# Substitutions in a minibinder designed against NADH-quinone oxidoreductase subunit D

Target sequence: MAIKTESFILNIGPQHPSTHGVFRLRLILDGEVITDLEPVFGYLHRGIEKLAEGRTYLQDIPFTDRLDYLGSMTNNHAYVMAVEKLAGITVPERAEYIRVILDELQRIASHLAGLGFFLNDLGALQTPLLYMFREREKIVELFDMCSGQRLNYNYYRFGGFVQDLPEEFLPALKKLLDTLPGFIDEYEQLISTNEIVLIRTKGVGVLKRELAINSSAAGPVLRASGVNWDIRRNDPYSIYDRFEFDIPTAQNGDTYDRYMVRIREMRQSVRILRQAVKDLPEGEIMGKAPKLLKPPAGEVYSRIEGPKGELGFYLVSDGTDKPYRWRVRPPCLLNLSALKDMVVGWKVADLMAIFGSIDIVMGEVDR

Starting minibinder: MTIEEIVEELFRELAEVRPEARRAMARNPERFEAGKKALVRFYERHVDEDEAIAVLRAQVAKLKAQR

This is the structural model for those sequences.
Amino acid sequence: MAIKTESFILNIGPQHPSTHGVFRLRLILDGEVITDLEPVFGYLHRGIEKLAEGRTYLQDIPFTDRLDYLGSMTNNHAYVMAVEKLAGITVPERAEYIRVILDELQRIASHLAGLGFFLNDLGALQTPLLYMFREREKIVELFDMCSGQRLNYNYYRFGGFVQDLPEEFLPALKKLLDTLPGFIDEYEQLISTNEIVLIRTKGVGVLKRELAINSSAAGPVLRASGVNWDIRRNDPYSIYDRFEFDIPTAQNGDTYDRYMVRIREMRQSVRILRQAVKDLPEGEIMGKAPKLLKPPAGEVYSRIEGPKGELGFYLVSDGTDKPYRWRVRPPCLLNLSALKDMVVGWKVADLMAIFGSIDIVMGEVDR
Amino acid sequence: MTIEEIVEELFRELAEVRPEARRAMARNPERFEAGKKALVRFYERHVDEDEAIAVLRAQVAKLKAQR
């Protein structure tokens, strides 16, 4: 029996809503230092892609909500774009602006949730997760205005949306945009002036640039390691090329940098939202789409920059109303695979901070 | 007790329980103090006073139980 090579299962459970239940890691320890890490997938079944192939393209929209319920609007957008490309459906200009508005609201909401869990997992600030979620709830309320219910899958359609923005949406959004930057500044101050947080995050869980690329890290994780890549700029979709905004990066690839990139991304989302609201054109919110959607036989890969990184859909049509192949490329699975490289050589006490900094959602992993 | 007083007690209890809090105080006492002030300002500006007091007292009690 080798005392210095201990194995145990770490459960990351319901207090972390991005996990959809119990997420398990097998750790190999030498004392309190992590020498190996392996995700345990026994609870996680890859059923959603198979189920989607048995349903129509329209019936598959709700499955995209299940991938990341903290990012459901961007997941809906990525999927409908893939089908629109496959079927040759055009989207009116007003609907493209609304899609960007929803995308960037979702990015802020996702980052607030991820940052809130990060701070709660540290325990050092004692700032409650609740207040990040209260700000997030203002965004969820905006989404609820659009869907009429809490079920976002009823708003998106191929070629646009079921209905235009309700009358109260823009006034509520403008009010949020007036107050949110001050809240973001206050949160940054809580972190940047707190030496406990700095000790726990600076230089901790480093993912160097070369390894981030080789492990296919995505989104804020990749950008924090110094890679200036964002699909909104480098391979723009929708109307992102109309907006002025910066792509935040960092250089050290540590836990602190992963956190700070997300803070700066929220500021850039506010910047995009202000432009999109100002320039929102009048017009139709629904393009021409067939009553019965049977995309021509063919295939497509379509991707967007989700809050956690590249989210892509690979679809194959056989000419029927059901996809022959329905595959998701989620950012969380790839970022999870890089987790081992970030934690080996660190203590178990550091694991939760490092894990929080990659912003995992188990729905994407258990596809 | 005021929010400021409870936050002072919170950081005192953190220093008793958490090695990283002791290291933070020793490494940069000025930033350690700034962290307390930032937390006080956040609660004073964004959280109802009665709620802030209840939440902060619960956190202090939790740290004391770990001693």
């Amino acid at each position: 029996m080798a005392i210095k090579t201990e194995s145990f299962i770490l459960n990351i459970g319901p207090q972390h809503p991005s996990t959809h239940g119990v997420f398990r890691l097998r750790l190999i320890l030498d004392g309190e230092v992590i020498t190996d890490l392996e995700p345990v997938f026994g609870y996680l079944h890859r059923g959603i892609e198979k189920l989607a192939e048995g349903r129509t393209y329209l019936q598959d929209i709700p499955f995209t909500d299940r991938l990341d319920y903290l990012g459901s609007m961007t997941n809906n957008h990525a999927y409908v774009m893939a089908v629109e490309k496959l079927a040759g459906i055009t989207v009116p200009e007003r609907a493209e602006y609304i899609r960007v508005i929803l995308d960037e609201l979702q990015r802020i909401a996702s980052h607030l949730a991820g940052l809130g869990f990060f701070l709660n997992d540290l325990g050092a600030l004692q700032t409650p997760l609740l207040y990040m979620f209260r700000e997030r709830e203002k965004i969820v309320e905006l989404f609820d205005m659009c869907s009429g219910q809490r079920l976002n899958y009823n708003y998106y359609r191929f070629g646009g949306f079921v209905q235009d923005l309700p009358e109260e949406f823009l006034p509520a959004l403008k009010k949020l945009l007036d107050t949110l930057p001050g809240f973001i500044d206050e949160y940054e101050q809580l972190i940047s002036t707190n030496e406990i947080v700095l000790i726990r995050t600076k230089g901790v869980g480093v993912l160097k640039r070369e390894l981030a690329i080789n492990s296919s890290a995505a989104g804020p994780v990749l950008r924090a390691s110094g890679v200036n890549w964002d699909i909104r700029r480098n391979d723009p979709y929708s109307i992102y090329d109309r907006f002025e905004f910066d792509i935040p990066t960092a250089q050290n690839g540590d836990t602190y940098d992963r956190y700070m990139v997300r803070i700066r991304e929220m500021r850039q989302s506010v910047r995009i939202l202000r432009q999109a609201v100002k320039d929102l054109p009048e017009g139709e919110i629904m393009g021409k789409a067939p009553k019965l959607l049977k995309p021509p036989a063919g295939e497509v890969y379509s991707r967007i920059e989700g809050p956690k990184g590249e989210l892509g859909f690979y679809l194959v049509s056989d000419g029927t109303d059901k996809p022959y192949r329905w595959r998701v490329r989620p950012p969380c699975l790839l970022n999870l695979s890089a987790l081992k490289d970030m934690v080996v050589g660190w203590k178990v006490a550091d694991l939760m901070a490092i894990f929080g900094s990659i912003d995992i959602v188990m729905g994407e992993v258990d596809r | 007790m005021t929010i400021e007083e409870i936050v002072e007690e919170l950081f005192r209890e953190l220093a008793e329980v958490r090695p990283e809090a002791r290291r933070a105080m020793a490494r940069n006492p000025e930033r350690f103090e700034a962290g307390k002030k930032a937390l006080v300002r956040f609660y004073e500006r964004h959280v109802d006073e009665d709620e802030a007091i209840a939440v902060l007292r619960a956190q202090v009690a939790k740290l004391k139980a770990q001693r």

The site on NADH-quinone oxidoreductase subunit D comprises a loop at Ala124–Pro128, the nearby helical residues Tyr131 and Arg134, and a mostly helical stretch from Thr179 to Arg200. The binder meets it chiefly through helices 2 and 3. The binder has 67 residues, and all higher numbers denote target residues.

All structures and binding outcomes are computational predictions, not measurements. Each candidate is built on and compared with the reference, the best design so far, which is initially the starting sequence.

## Arg31Tyr/Ala38Leu

Arg31Tyr/Ala38Leu is predicted to make binding much worse. In helix 3, Arg31 lies against target Thr193 and Leu198 and forms a salt bridge with Glu195, which tyrosine cannot reproduce. Leucine also adds bulk where Ala38 grazes Gln189, Leu190 and Thr193. The candidate has no reliable placement, and either substitution could be responsible.

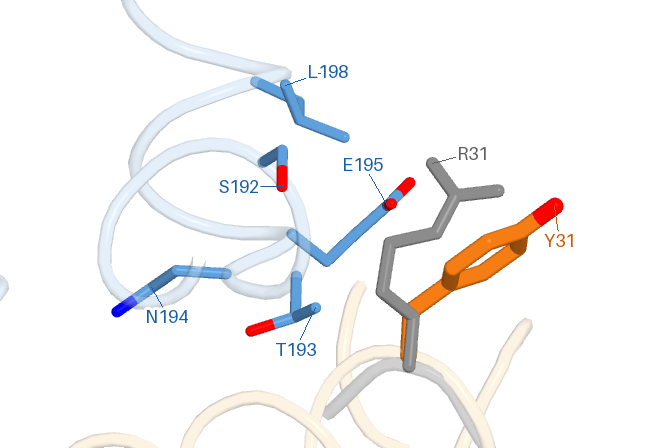
Arg31Tyr overlaid on the reference pose near Thr193, Glu195 and Leu198, with the old side chain gray, the new one orange and target residues blue. Each close-up shows one of several predicted models, with close polar atoms joined by dashes; the text goes by what most predictions agree on, which may be fewer bonds.

## Ala21Ser/Tyr43Leu/Glu51Tyr

Relative to the reference, Ala21Ser/Tyr43Leu/Glu51Tyr gives a far poorer predicted binder. Ala21 originally touches target Ile196, while Tyr43 and Glu51 both rest on Tyr131. Glu51, in helix 4, also hydrogen-bonds to Tyr131 and pairs with Arg134. Removing an aromatic ring and a charge from this patch may be costly, but the binding mode is too uncertain to tell.

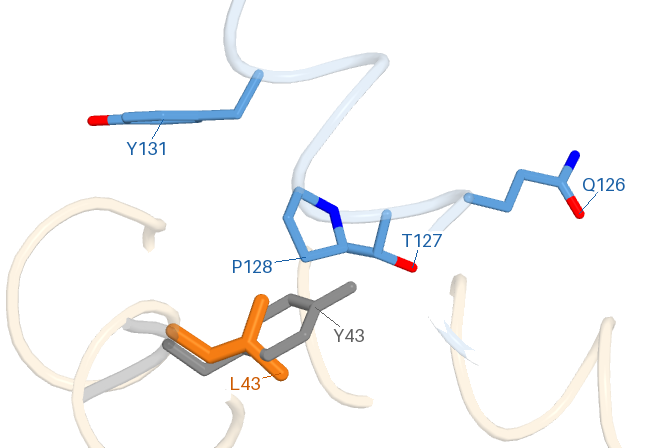
Tyr43Leu with target Thr127, Pro128 and Tyr131.

## Arg18Phe/Arg31Thr

The candidate carrying Arg18Phe/Arg31Thr shows a large predicted loss of affinity, with no dependable pose. Arg18, in a loop, only brushes target Gly123. Threonine at 31 is short and neutral, so forfeiting the salt bridge to Glu195 is the more evident explanation, though it is not isolated.

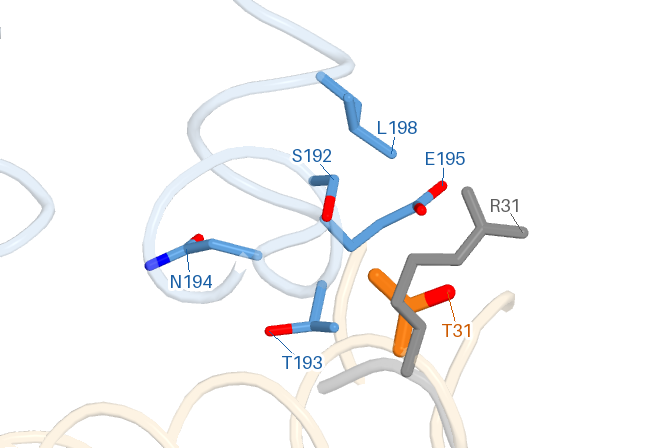
Arg31Thr overlaid on the reference pose near target Thr193, Glu195 and Leu198.

## Glu20Leu/Gly35His

Glu20Leu/Gly35His is predicted to improve binding. Gly35 offers only a backbone hydrogen bond to target Thr193. Histidine packs against Leu190, Thr193 and Asn194 and hydrogen-bonds to Thr193 and the Leu190 backbone, apparently filling vacant space. In helix 2, Leu20 gives up the salt bridge to Arg200, and Ala21 and Ala24 lose their packing on Ile196. Both substitutions enter the reference.

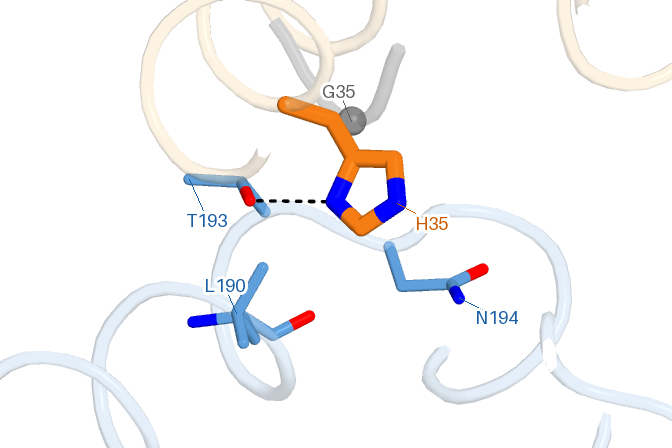
Gly35His with target Leu190, Thr193 and Asn194.

## Ala34Leu/Gln59Glu

Against the new reference, Ala34Leu/Gln59Glu yields a better predicted binder. Position 34 only skims target Thr193 with either side chain. In helix 4, Glu59 rests on Thr127, whereas Gln59 hardly reaches Gln126, and binder Arg45 gains packing on Glu186. These modest changes do not reveal which substitution helps. Both are carried forward.

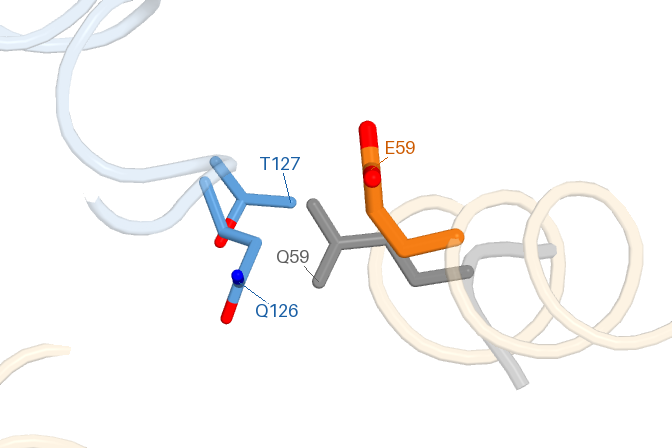
Gln59Glu with target Gln126 and Thr127.

## Leu20Phe/Arg27Met/Phe42Leu

With Leu20Phe/Arg27Met/Phe42Leu, computed affinity falls sharply and no convincing complex emerges. Leu20 is peripheral, and Arg27 leans on target Ile199. Phe42, however, sits in helix 3 among Pro128, Tyr131, Phe183 and Leu190. The smaller, nonaromatic leucine plausibly underfills this hydrophobic pocket, although the other substitutions may contribute.

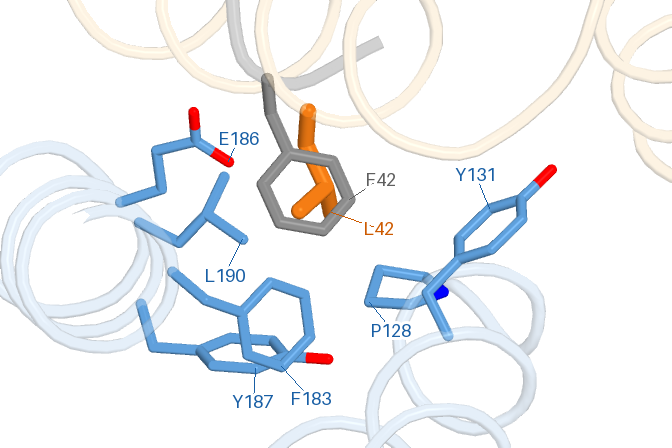
Phe42Leu with target Pro128, Tyr131, Phe183 and Leu190.

## Leu39Phe

Leu39Phe is predicted to leave binding about the same. Phenylalanine keeps leucine's packing on target Pro128 and Leu190 and also reaches Leu125. Elsewhere, binder Leu20 and His46 gain contacts while the Glu51–Arg134 salt bridge disappears. The position seems to accept a larger hydrophobic group without net benefit, and Leu39 stays.

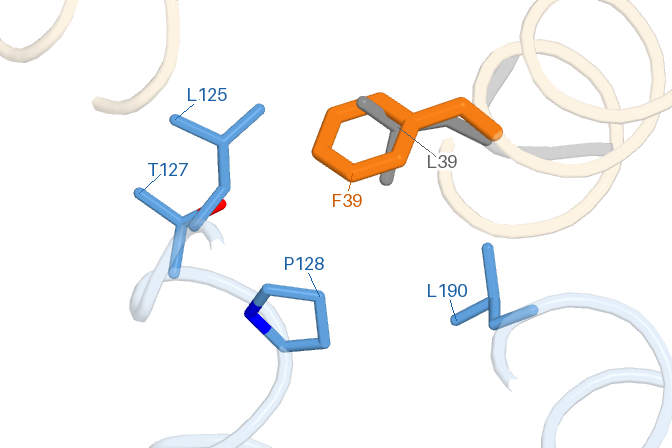
Leu39Phe with target Leu125, Pro128 and Leu190.

## Leu20Glu

Relative to the reference, Leu20Glu makes a better predicted binder. Both residues make only marginal contact with target Ile196 and Arg200, so the contacts do not explain the gain; a polar residue may simply suit this edge. The reversion suggests that His35, rather than Leu20, drove their earlier joint improvement. Glu20 is retained.

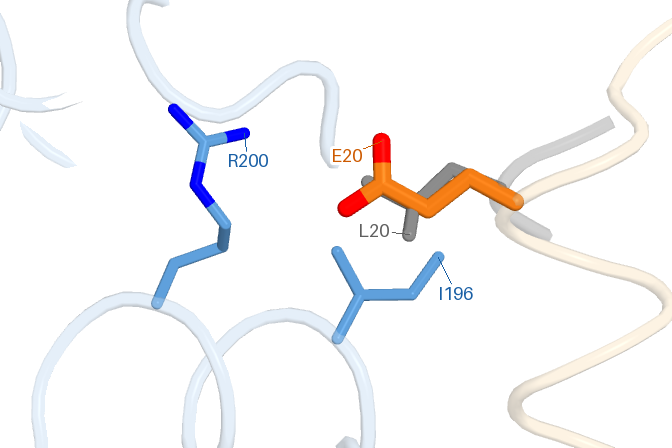
Leu20Glu with target Ile196 and Arg200.

## Asn28Asp/Phe42Ser

The binder carrying Asn28Asp/Phe42Ser shows a severe predicted loss of affinity and cannot be placed reliably. Serine is too small and polar to replace the ring against target Pro128, Tyr131, Phe183 and Leu190. Aspartate also introduces a like charge where the loop residue Asn28 brushes Glu195. Both effects could matter.

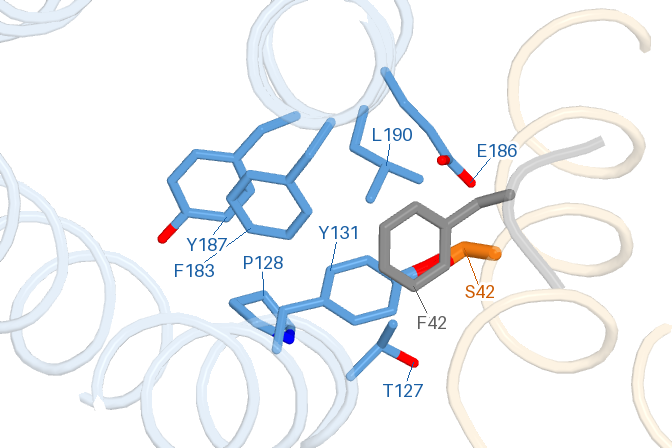
Phe42Ser with target Pro128, Tyr131, Phe183, Tyr187 and Leu190.

## Ala24Leu/Tyr43Phe/Glu51Lys

Ala24Leu/Tyr43Phe/Glu51Lys is expected to weaken binding greatly. Phe43 touches target Thr127 but loses tyrosine's hydrogen bond to it and the packing on Pro128 and Tyr131. Lys51 scarcely reaches Tyr131, and its reversed charge removes the salt bridge to Arg134. Leu24 contacts Ile196 and Ile199 in place of Glu195, while binder Arg27 and Arg31 lose packing nearby. Both ends of the interface change, so the cause is unresolved.

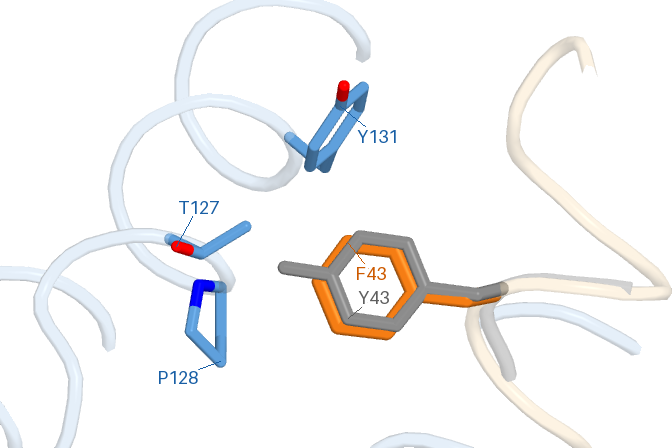
Tyr43Phe with target Thr127, Pro128 and Tyr131.

## Leu34Ile/Leu39Ile/His46Phe

Compared with the reference, Leu34Ile/Leu39Ile/His46Phe gives a poorer predicted binder. Each position keeps its target partners: Thr193 for 34, Leu190 for 39, and Gly182, Phe183 and Glu186 for 46. Only the packing of Ala38 on Gln189 is lost, which explains little. The β-branched isoleucines may suit helix 3 less well, or Glu186 may prefer a polar neighbor.

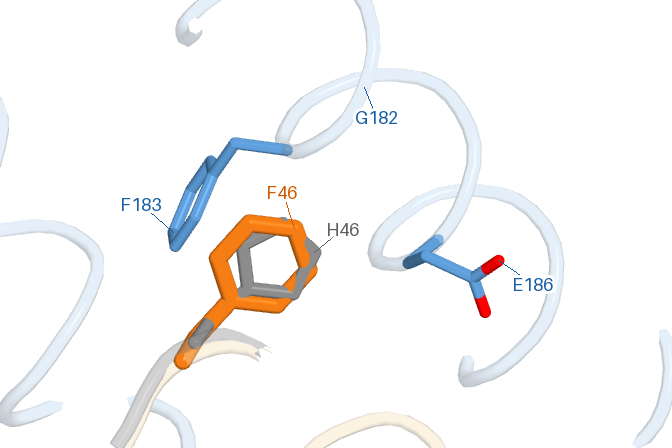
His46Phe with target Gly182, Phe183 and Glu186.

## Ala24Phe/Leu39Asp/Tyr43Phe

Ala24Phe/Leu39Asp/Tyr43Phe brings a steep drop in computed affinity and leaves the pose uncertain. Aspartate puts a charge where Leu39 meets the hydrophobic target Leu190. Phe43 lacks the hydroxyl for bonding to Thr127, and Phe24 adds bulk beside Glu195. Any of these could disrupt the fit.

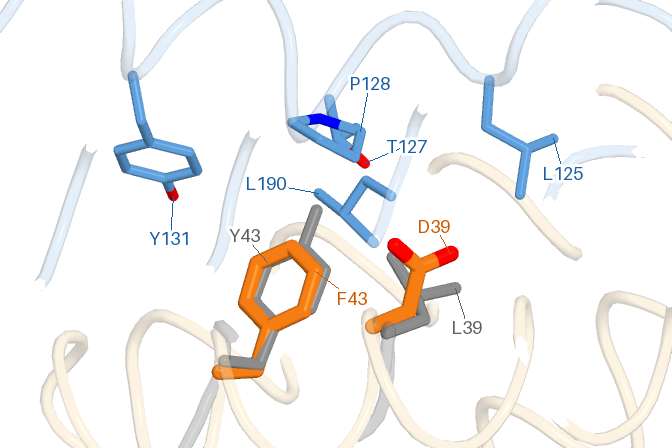
Leu39Asp and Tyr43Phe overlaid on the reference pose near target Thr127, Pro128, Tyr131 and Leu190.

## Glu20Arg/His35Tyr/Ala38Gly

Glu20Arg/His35Tyr/Ala38Gly is predicted to strengthen binding. Tyr35 preserves histidine's packing on target Leu190, Thr193 and Asn194 and extends to Leu125. It trades the earlier hydrogen bonds for new ones to Thr127 and the backbone of Leu125 and Thr127, thereby bridging the two segments of the site.

Gly38 gives up packing on Gln189 but may let helix 3 settle closer, as Leu34 gains a backbone hydrogen bond to that residue. Arg20 lies near the like-charged Arg200, with no evident benefit. Tyr35 is the most plausible contributor, but it is not isolated. All three substitutions join the reference.

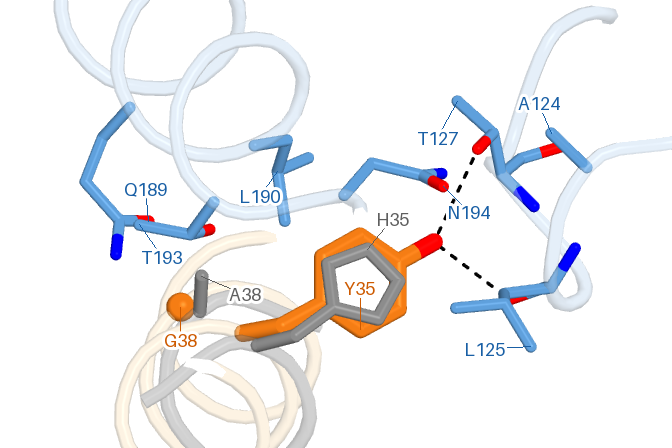
His35Tyr and Ala38Gly with target Leu125, Thr127, Gln189, Leu190, Thr193 and Asn194.

## Arg31Thr/Val47Phe

Relative to this reference, Arg31Thr/Val47Phe produces a much poorer predicted binder, with no trustworthy pose. Threonine again cannot supply the salt bridge to target Glu195 and is probably too short to reach Leu198. Phenylalanine may also crowd Tyr131, against which the loop residue Val47 rests.

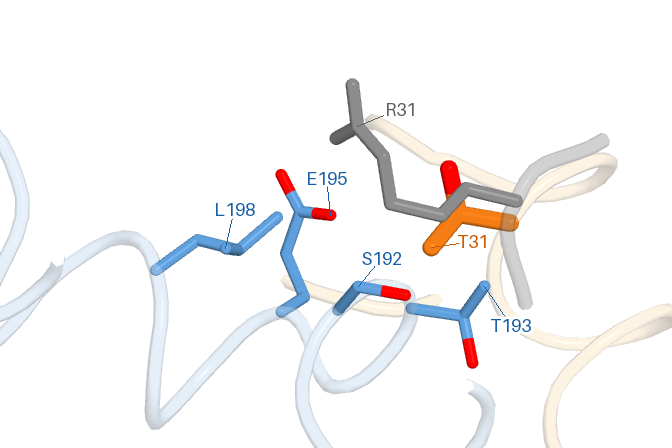
Arg31Thr overlaid on the reference pose near target Ser192, Thr193, Glu195 and Leu198.

## Arg20Glu/His46Asn

The candidate carrying Arg20Glu/His46Asn shows reduced predicted affinity. Glu20 removes the like-charge pairing with target Arg200 but only grazes Ile196, and binder Arg31 loses packing on Glu195. Asn46 hardly touches Phe183 and Glu186, whereas histidine covers both and Gly182. Loss of the ring's packing is a reasonable explanation, although position 20 may contribute.

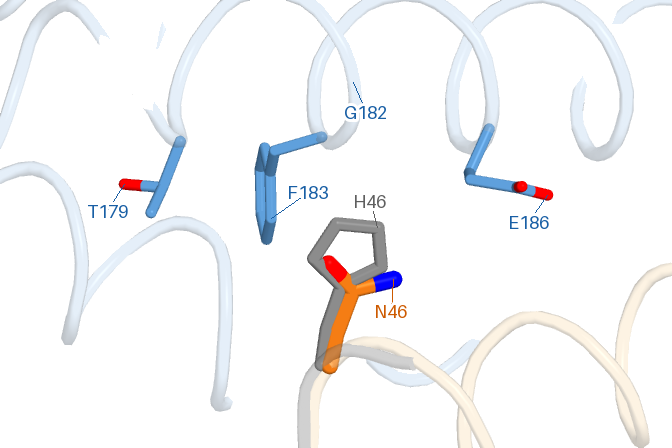
His46Asn with target Gly182, Phe183 and Glu186.

## Tyr35Ala/Gly38Ala

Tyr35Ala/Gly38Ala is predicted to make binding far worse. Ala35 touches only target Thr193, losing the hydrogen bonds to the loop and the packing on Leu125, Leu190 and Asn194. Ala38 regains contact with Gln189, and the binder shifts on the site. Earlier references accommodate Ala38, so removal of the tyrosine is the likelier cause.

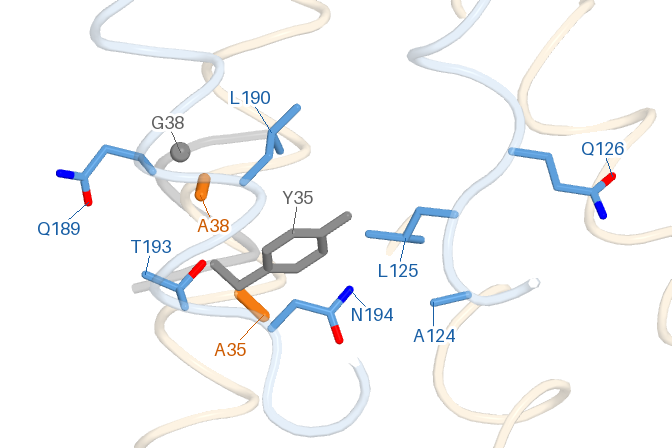
Tyr35Ala and Gly38Ala with target Leu125, Gln189, Leu190, Thr193 and Asn194.

## Leu10His/Tyr35Trp/Leu63Ser

Against the reference, Leu10His/Tyr35Trp/Leu63Ser gives a far weaker predicted binder. Trp35 packs on the same target residues as tyrosine but hydrogen-bonds to the Leu190 backbone instead of the loop. Binder Leu34 loses its contacts with Gln189 and Thr193, and Tyr43 leaves Pro128. His10 keeps leucine's contact with Gln126, while Ser63 loses a faint one. The missing tyrosine hydroxyl may matter, but replacing leucines in helices 1 and 4 could also destabilize the binder.

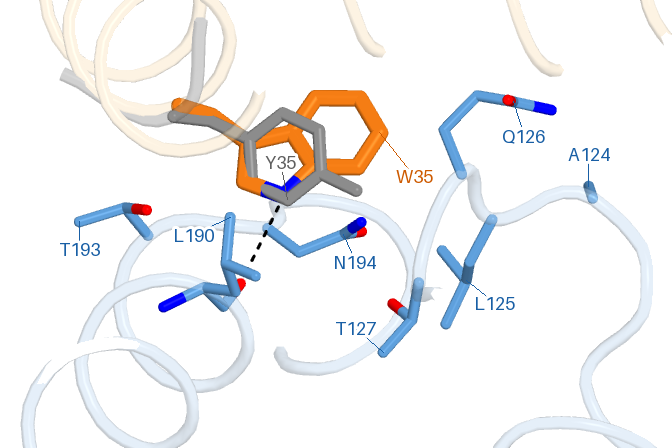
Tyr35Trp with target Leu125, Thr127, Leu190, Thr193 and Asn194.

## Final design and preferences of the site

The best design is the reference established by Glu20Arg/His35Tyr/Ala38Gly. It differs from the start by Glu20Arg/Ala34Leu/Gly35Tyr/Ala38Gly/Gln59Glu and is predicted to bind far better, with a confidently modelled interface.

Final sequence: MTIEEIVEELFRELAEVRPRARRAMARNPERFELYKKGLVRFYERHVDEDEAIAVLRAEVAKLKAQR

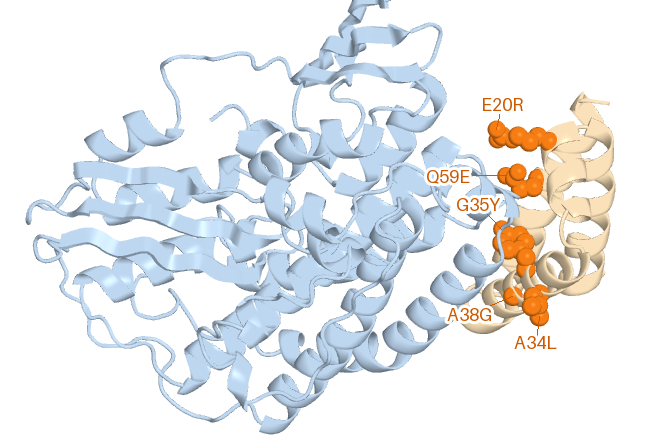
The final complex, with the target pale blue, the binder pale orange and side chains that differ from the start as orange spheres.

The predictions favor an interface centered on binder helix 3. Position 35 suits a ring that can hydrogen-bond, with tyrosine linking target Leu190, Thr193 and Asn194 to the Leu125–Thr127 loop. Position 42 suits phenylalanine, in the pocket of Pro128, Tyr131, Phe183, Tyr187 and Leu190. Tyr43 and Val47 cover Tyr131, and His46 covers Phe183 and Glu186. Position 39 accepts leucine or phenylalanine, and the favored designs keep 24 and 38 small.

Complementary charges surround this core: binder Arg27 and Arg31 pair with target Glu195, Arg41 and Arg45 with Glu186, and Glu51 with Arg134. Position 20 is peripheral, and glutamate is favored there over leucine without any clear need for a salt bridge.

The predictions argue against shrinking 35 or 42, removing the charge at 31 or 51, replacing Tyr43, or placing an acid at 39. Because these changes appear only alongside other substitutions, their individual costs remain inferences.